Substitutions in a nanobody against a halocyanin domain protein

The target is a halocyanin domain protein from Halobacteriales: MLAATGSAVAAALAGCLGGGGPSATSDDWEYLEDGPDYGGWFDDTGNFEGTVDWTGRDSVTIDVGAGDDGRLFAPPAVRVDAGTTITWEWSGAGGPHNVVAEDGSFDSGSSTASGDATYEYTPESTGTYRYVCVPHESMGMVGAVDVV

The starting binder is a nanobody of 125 residues: QVQLVESGGGLVQAGGSLRLACIASGRGLSHYNMAWFRQAPGKEREFVAAIRSEDDSTYYGESVKGRFTISRDNAKNTVYLQMNRLKPEDTAVYFCAAASPDVPDVDIPENYKFWGQGTQVTVSS

Computed backbone of the complex, before any changes:
Amino acid sequence: MLAATGSAVAAALAGCLGGGGPSATSDDWEYLEDGPDYGGWFDDTGNFEGTVDWTGRDSVTIDVGAGDDGRLFAPPAVRVDAGTTITWEWSGAGGPHNVVAEDGSFDSGSSTASGDATYEYTPESTGTYRYVCVPHESMGMVGAVDVV
Amino acid sequence: QVQLVESGGGLVQAGGSLRLACIASGRGLSHYNMAWFRQAPGKEREFVAAIRSEDDSTYYGESVKGRFTISRDNAKNTVYLQMNRLKPEDTAVYFCAAASPDVPDVDIPENYKFWGQGTQVTVSS
């Protein structure tokens, strides 16, 4: 029986030598043509390419600590329907992270570097919700959830 | 963004007490080192007190140590400064400020990113 452990090899190849986390982008993401205007919110966020359209899903996952330095949310901007459960999953890369909304509507608490941490939020009200990783906000570790 | 609004200032006789409050809106204060600074006319901004986000350790300027107490109530998103045995020399505008937890020196005004508008404290002799 061939016992391939490619998942451990893939994780090591994805960011081990760069000290990074999971990929900052994905070819599977479809971007809105006319998504929200965030102003300069994402000017320092290297993986921002627009708002990913995740409408029609019951649940979605955002990686915390993505990219070569482990200091990105991936994807950084998403559109979901109200009632969608959003799970942020920590990679363990890039140091301690948290998820803190600008308006206080969601807050994962103290930052953690644990690769086992998760945080869930189910938005019920429509609107655009900007959030940050407090320790790494000045480095462009920010995100947004557009709830329709 | 963190917006900070101070309250509780006013006129008090020497020897009296005041309690200042600093209420934040937006992000929770629990994520920040919080401090009070003060500025009298024509003088540089002076460090008064700080409380660290990591462990709630408190720090005080020499001129207020033993008389002032900083505290926070994270549930109310508020930082307090209890000021006892006030002296005319305590007369100043008092500012609340917030800094990222990764900045080690709590008594340096330049380390603070968010500032309130200030509240006037006047201690009559």
């Amino acid at each position: 029986m061939l016992a391939a452990t490619g998942s451990a090899v893939a994780a090591a190849l994805a960011g081990c030598l760069g000290g990074g986390g999971p990929s900052a982008t994905s070819d599977d993401w479809e971007y809105l043509e006319d998504g929200p205007d965030y102003g300069g919110w994402f000017d320092d966020t290297g993986n921002f390419e627009g708002t990913v359209d995740w409408t029609g899903r019951d649940s979605v996952t955002i990686d915390v600590g993505a990219g070569d330095d482990g200091r990105l949310f991936a994807p950084p901007a998403v559109r979901v329907d109200a009632g969608t459960t959003i799970t942020w999953e920590w990679s363990g890369a890039g140091g301690p992270h948290n998820v803190v909304a600008e308006d206080g509507s969601f807050d994962s608490g103290s930052s953690t570097a644990s690769g086992d941490a998760t945080y869930e939020y189910t938005p019920e009200s429509t609107g655009t919700y900007r959030y940050v990783c407090v320790p790494h906000e000045s480095m462009g570790m920010v995100g947004a959830v557009d709830v329709v | 963004q963190v917006q900070l609004v101070e309250s509780g200032g006013g006129l008090v006789q020497a020897g009296g007490s005041l309690r200042l409050a600093c209420i934040a809106s937006g992000r929770g204060l629990s994520h920040y080192n919080m401090a009070w600074f003060r500025q009298a006319p024509g003088k540089e901004r002076e460090f008064v007190a700080a409380i660290r986000s990591e462990d709630d350790s408190t720090y005080y300027g020499e001129s207020v140590k033993g008389r002032f107490t900083i505290s926070r109530d994270n549930a109310k998103n508020t930082v307090y400064l209890q000021m006892n045995r006030l002296k005319p020399e305590d007369t100043a505008v008092y500012f609340c400020a917030a800094a990222s937890p990764d900045v080690p020196d709590v008594d340096i005004p330049e380390n603070y990113k968010f500032w309130g508008q200030g509240t006037q404290v006047t201690v009559s002799s």

The site consists mostly of loops. Target V100, V132, V134, P96 and P135 offer nonpolar surface, alongside H136 and the acidic E102, D103, D107 and E137. The starting binder engages it mainly through CDR1, the first of its three antigen-binding loops. Numbering is sequential along each chain and follows no antibody scheme. All structures and binding effects here come from computation, not experiment. Each mutant is made from the best design so far, called the parent.

The R27K+H31Y+P101S mutant is predicted to bind far worse than its parent, the starting design. In the parent, binder R27 forms salt bridges with target E102 and E137 and lies against V100 and V132. Binder H31 hydrogen-bonds to target N98 and D107, while binder P101 only grazes target V134. The mutant cannot be placed reliably on the target. Lysine keeps the charge but lacks arginine's broad guanidinium group, and tyrosine is larger than histidine, so either could disturb CDR1, although no single substitution can be blamed.

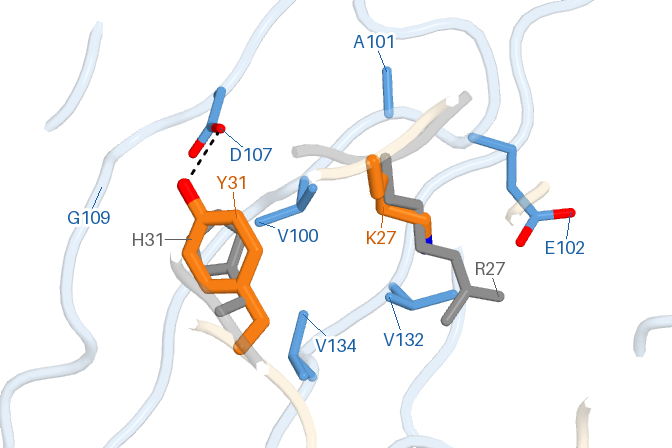
Binder H31Y and R27K are shown near target V100, A101, E102, D107, G109, V132 and V134, with old side chains gray, new ones orange and target residues blue. The close-ups each come from a single predicted structure, whose polar contacts are dashed; a bond that most other predictions lack is treated as absent in the text.

With the parent as the baseline, G26Q+R52I+D102L raises predicted affinity. Binder D102, in CDR3, only brushes target P135, whereas L102 rests against both P135 and H136. A leucine plausibly suits these rings better than a carboxylate, which is costly to take out of water. Elsewhere, binder S100 gains a hydrogen bond to the target P135 backbone, binder P101 settles against that proline, and binder Y32 gains a hydrogen bond to target E137. Binder Q26 hardly reaches the target, and position 52 makes no lasting contact before or after. The contacts point to D102L without isolating it, and all three substitutions are carried forward.

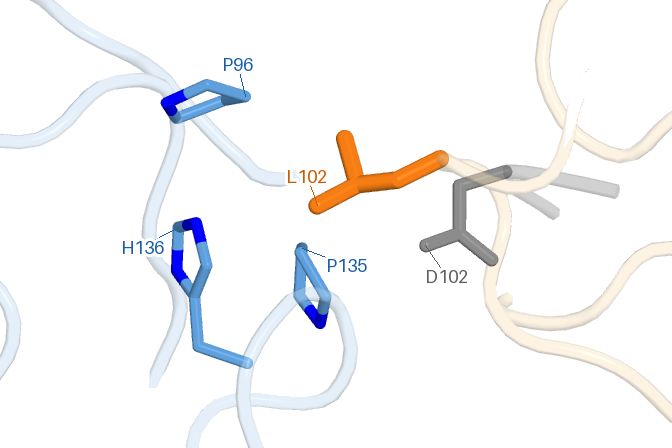
Binder D102L is shown with target P96, P135 and H136.

R27G+L102F is predicted to be strongly affinity-lowering. Glycine removes the binder side chain that pairs with target E102 and E137 and covers V100 and V132, while phenylalanine adds bulk where binder L102 meets target P135 and H136. No dependable bound structure emerges, and either change could be responsible.

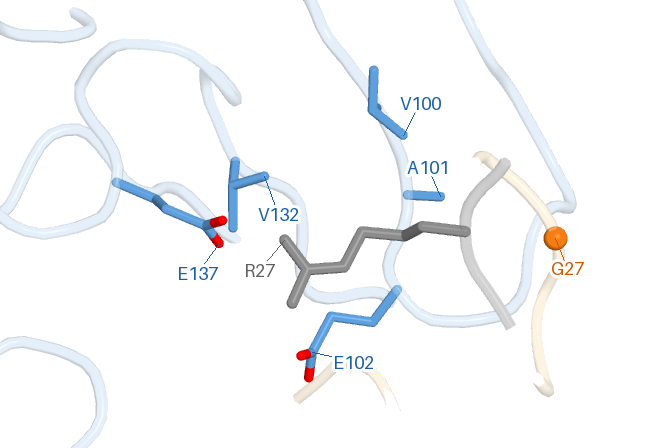
Binder R27G is overlaid on the parent's pose beside target V100, A101, E102, V132 and E137.

The binder with Q26H+P101F is expected to underperform the parent by a wide margin. Binder Q26 makes only glancing contact with target E102, but binder P101 sits against target V134 and P135. Proline restricts the backbone, so replacing it with a large aromatic residue may both reshape CDR3 and crowd the interface. This remains an inference, since the mutant's placement is uncertain and Q26H may contribute.

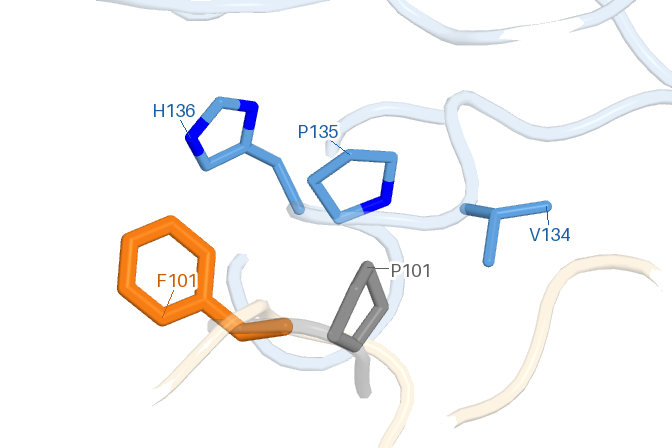
Binder P101F is shown with target V134, P135 and H136.

Set against the parent, G28N+P104E is predicted to bind better. Binder G28 has no steady contact, and N28 just reaches target D107. Binder position 104, in CDR3, has no steady partner as either proline or glutamate. These contacts do little to explain the gain. The mutant becomes the new parent.

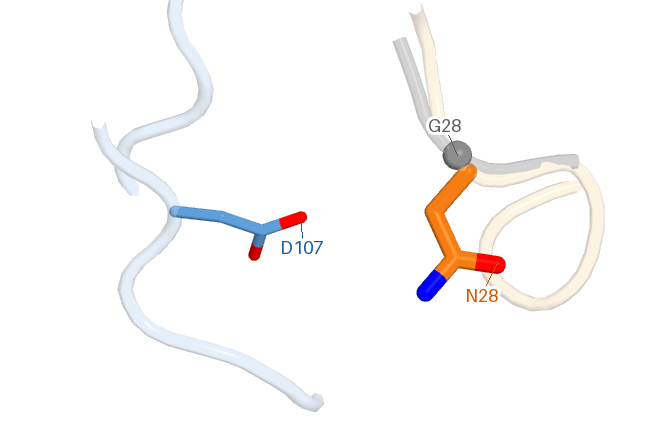
Binder G28N is shown with target D107.

On its own, L102F sharply lowers computed affinity relative to the parent. Binder F102 touches the same target residues as leucine, now P96, P135 and H136. However, binder S100 loses its packing against target P135, and binder Q26 loses the contact it makes with target D103 in this parent. The larger ring may fit only by displacing other parts of the binder, so a substitution can keep its own partners and still be costly.

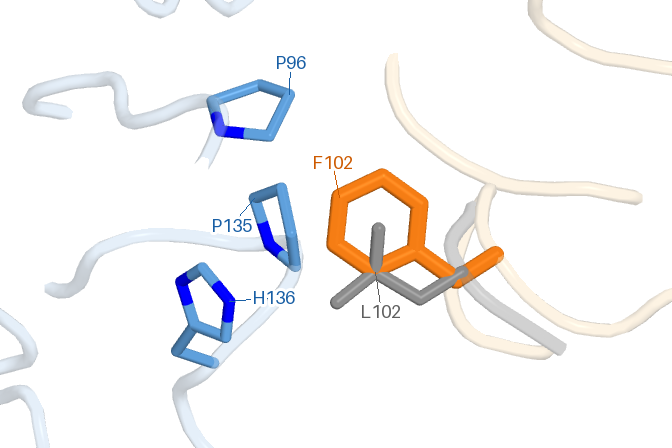
Binder L102F is shown with target P96, P135 and H136.

Q26G+L102D is modelled as strongly affinity-lowering. It restores two starting residues while leaving binder I52 in place. Binder G26 merely skims the target around D103, and binder D102 keeps only a faint contact with target P135. Binder S100 loses both its hydrogen bond and its packing there, and binder F114 leaves target E137. A regained contact between binder R27 and target V100 does not compensate. This suggests that the earlier gain owes much to Q26, L102 or both.

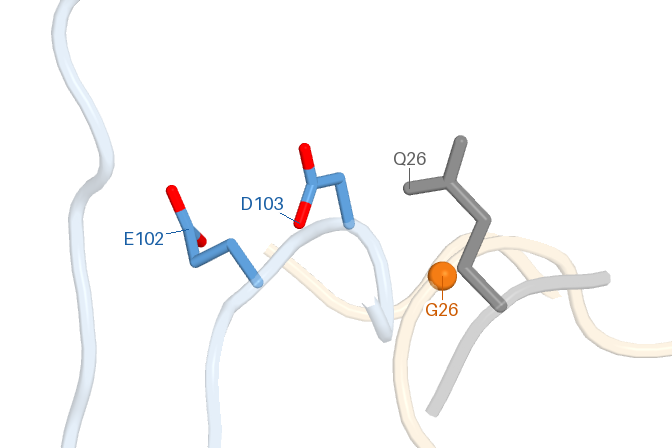
Binder Q26G is shown with target E102 and D103.

The binder with N28Y+Y32K+L102F falls far short of the parent in predicted binding. In the parent, binder Y32 lies on target V134 and hydrogen-bonds to E137, while binder N28 is at the fringe near target D107. Lysine might seem attractive near an acidic residue, but it gives up the aromatic face. The mutant has no trustworthy pose, and because L102F is damaging alone, the result says little about the other two substitutions.

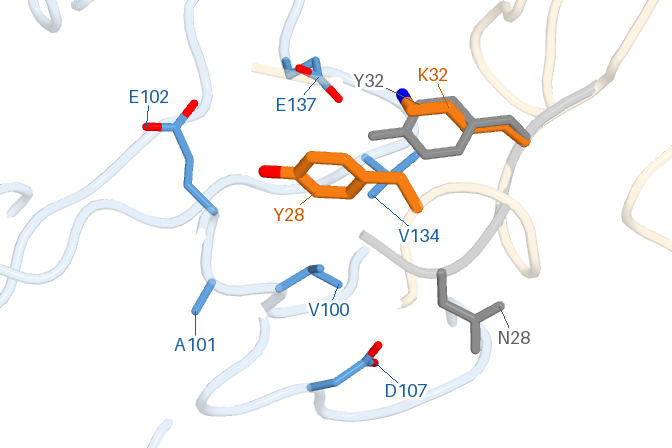
Binder N28Y and Y32K are overlaid on the parent's pose beside target V100, A101, E102, D107, V134 and E137.

The D56G mutant's computed binding is about equivalent to the parent's. Binder position 56 lies in CDR2 and has no persistent target contact with either residue, which probably explains why losing its charge matters so little. The substitution is not carried forward.

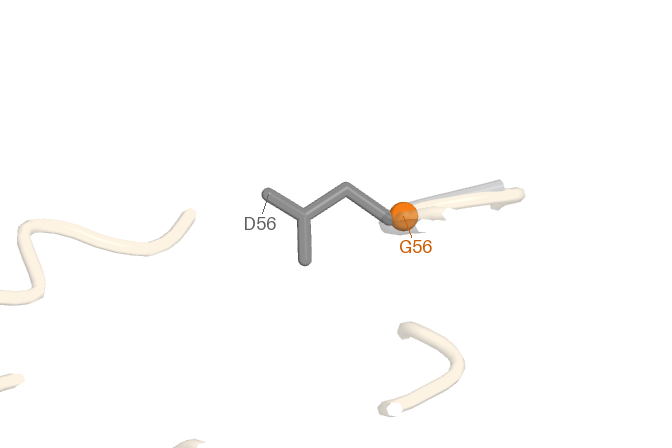
Binder D56G is shown, with no target residue close enough to draw.

Compared with the parent, Y32H greatly lowers predicted affinity. Binder H32 still lies against target V134 and still hydrogen-bonds to E137, so the contacts do not explain the loss. The smaller, more polar ring may cover the valine less well or make the bond with poorer geometry.

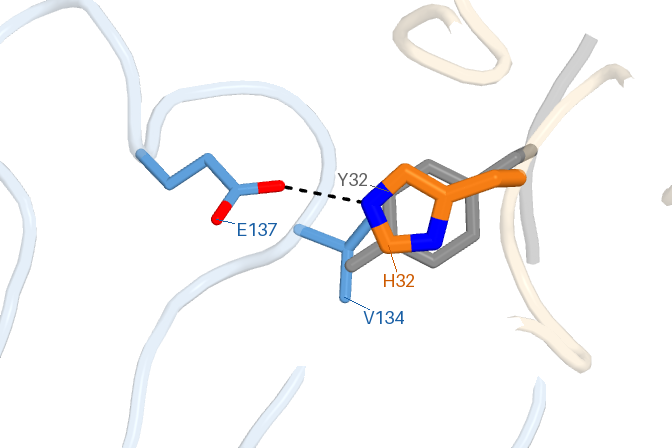
Binder Y32H is shown with target V134 and E137.

L102N+K113M is predicted to be roughly affinity-preserving. Binder N102 trades leucine's packing for a hydrogen bond to the target P135 backbone, and binder position 113, in CDR3, shifts from target S138 to E137. Binder R27 gains a backbone hydrogen bond with target E102, and binder N28 gains a hydrogen bond to target D107. Meanwhile binder Q1, Q26 and R27 lose contacts with target E102, D103 and V132, respectively. Asparagine is uncharged and shaped much like leucine, which may let it serve here, though M113 could be masking a cost. The parent is retained.

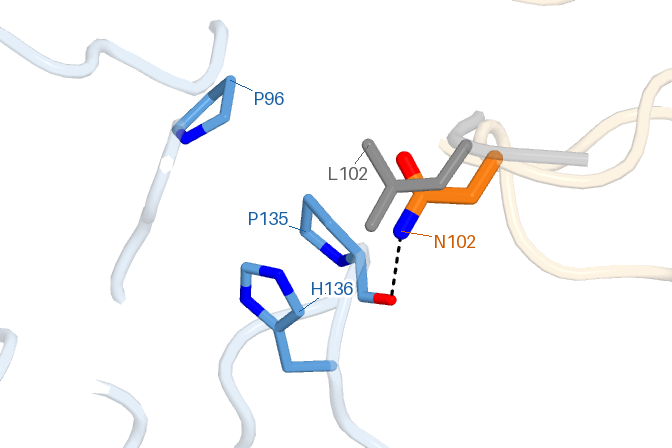
Binder L102N is shown with target P96, P135 and H136.

The binder with F114A is predicted to outbind the parent. Binder F114, at the end of CDR3, lies against target E137, whereas A114 makes no steady contact. The backbone hydrogen bond of binder framework residue Q1 moves from target E102 to E137, and binder Y32 loses its bond to that glutamate. A phenyl ring is an indifferent partner for a carboxylate, and removing it may give target E137 more suitable polar surroundings. F114A is carried forward.

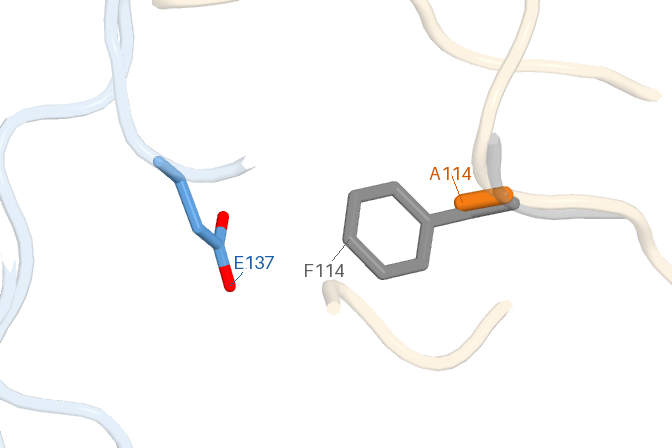
Binder F114A is shown with target E137.

Judged against this new parent, R27Y has far worse predicted binding. Binder R27 rests on target V132 and forms a salt bridge with E137, and the mutant finds no convincing pose. Tyrosine offers a surface for packing but no positive charge. This single substitution shows that the predictions depend on the arginine, probably for its combination of charge and reach.

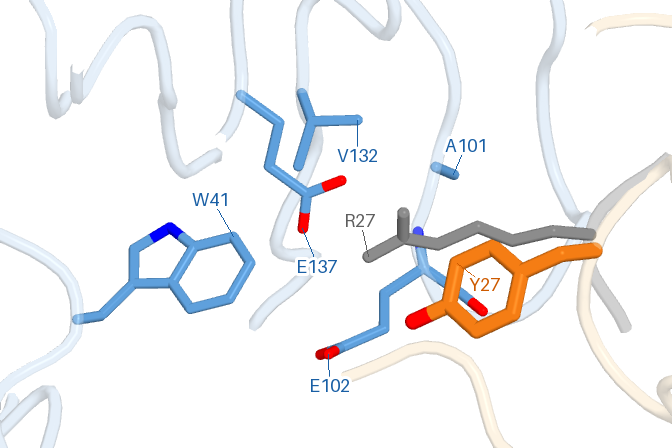
Binder R27Y is overlaid on the parent's pose beside target W41, A101, E102, V132 and E137.

Y32W+L102I+K113F takes modelled affinity far below the parent's. In the parent, binder Y32 meets target V134, binder L102 spans target P96, P135 and H136, and binder K113 lightly touches target S138. Tryptophan adds bulk, isoleucine branches closer to the backbone, and phenylalanine removes a positive charge near an acidic surface. Without a reliable structure for the complex, any of these remains a possible cause.

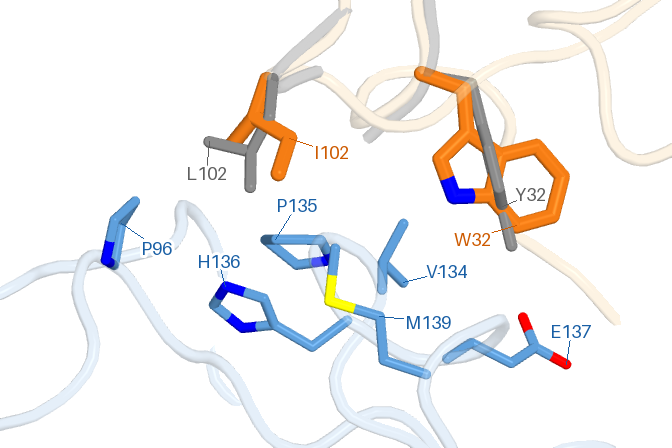
Binder L102I and Y32W are overlaid on the parent's pose beside target P96, V134, P135, H136, E137 and M139.

H31G+Y32A+S100N is computed to be severely affinity-lowering. Binder H31 lies against target V100, G109 and V134 and hydrogen-bonds to D107, binder Y32 also covers target V134, and binder S100 bonds to the target P135 backbone. The mutant strips away both rings and enlarges the serine, and its position on the target is unresolved. Lost CDR1 packing is a likely reason, but it cannot be separated from S100N.

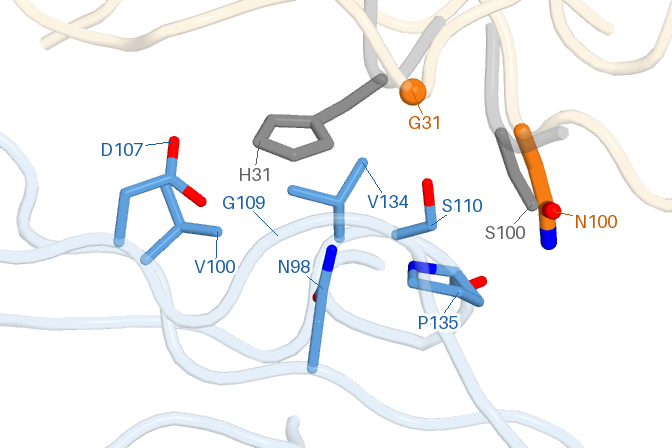
Binder H31G and S100N are overlaid on the parent's pose beside target N98, V100, D107, G109, S110, V134 and P135.

The binder with L102V is predicted to underperform the parent greatly. Binder V102 keeps the contact with target P96 but loses P135 and H136. Valine is nonpolar like leucine but one carbon shorter, which suggests that hydrophobicity is not enough here without sufficient reach.

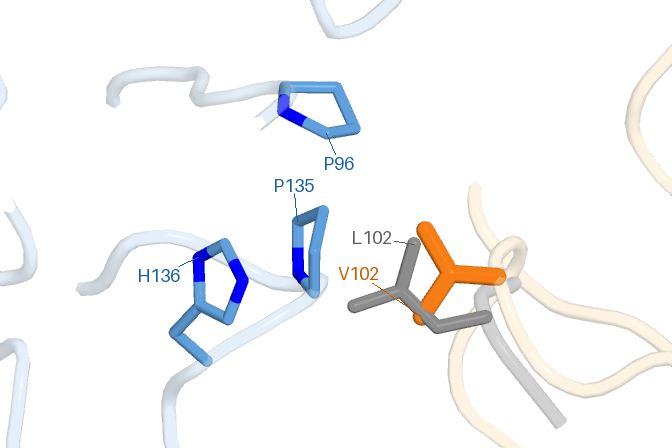
Binder L102V is shown with target P96, P135 and H136.

The best design overall carries G26Q+G28N+R52I+D102L+P104E+F114A. It is predicted to bind far better than the start, and its interface is modelled with confidence. Its sequence is: QVQLVESGGGLVQAGGSLRLACIASQRNLSHYNMAWFRQAPGKEREFVAAIISEDDSTYYGESVKGRFTISRDNAKNTVYLQMNRLKPEDTAVYFCAAASPLVEDVDIPENYKAWGQGTQVTVSS

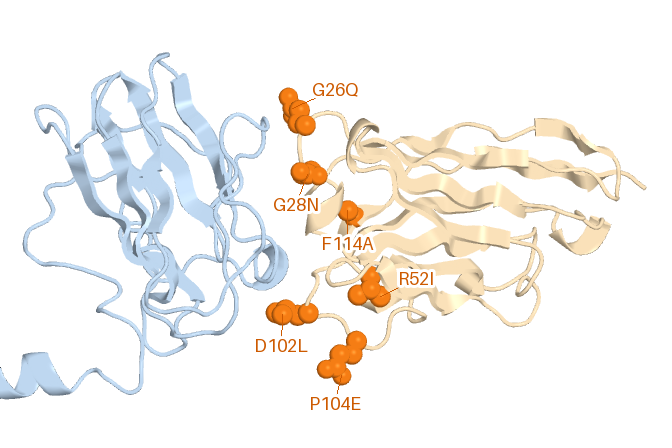
The whole final complex is shown with the target pale blue, the binder pale orange and the side chains that differ from the start as orange spheres.

The predictions favor a binder that holds this target with CDR1 and CDR3 together. In CDR1, they favor arginine at 27 to reach target V132 and pair with E137, histidine at 31 to cover target V100 and V134 while bonding to D107, and tyrosine at 32 against target V134. Binder Q26 adds a contact with target D103. In CDR3, binder S100 and P101 fit around target P135, and position 102 does best with a medium-sized, uncharged side chain. Leucine there spans target P96, P135 and H136, and asparagine is tolerated alongside K113M. The evidence for binder positions 26, 31, 100 and 101 is less direct, because they change only in combination with others.

The predictions also prefer alanine to phenylalanine at binder position 114, near target E137. The clearest things to avoid in the binder are tyrosine at 27, histidine at 32, and either bulky phenylalanine or short valine at 102, where aspartate also looks unfavorable.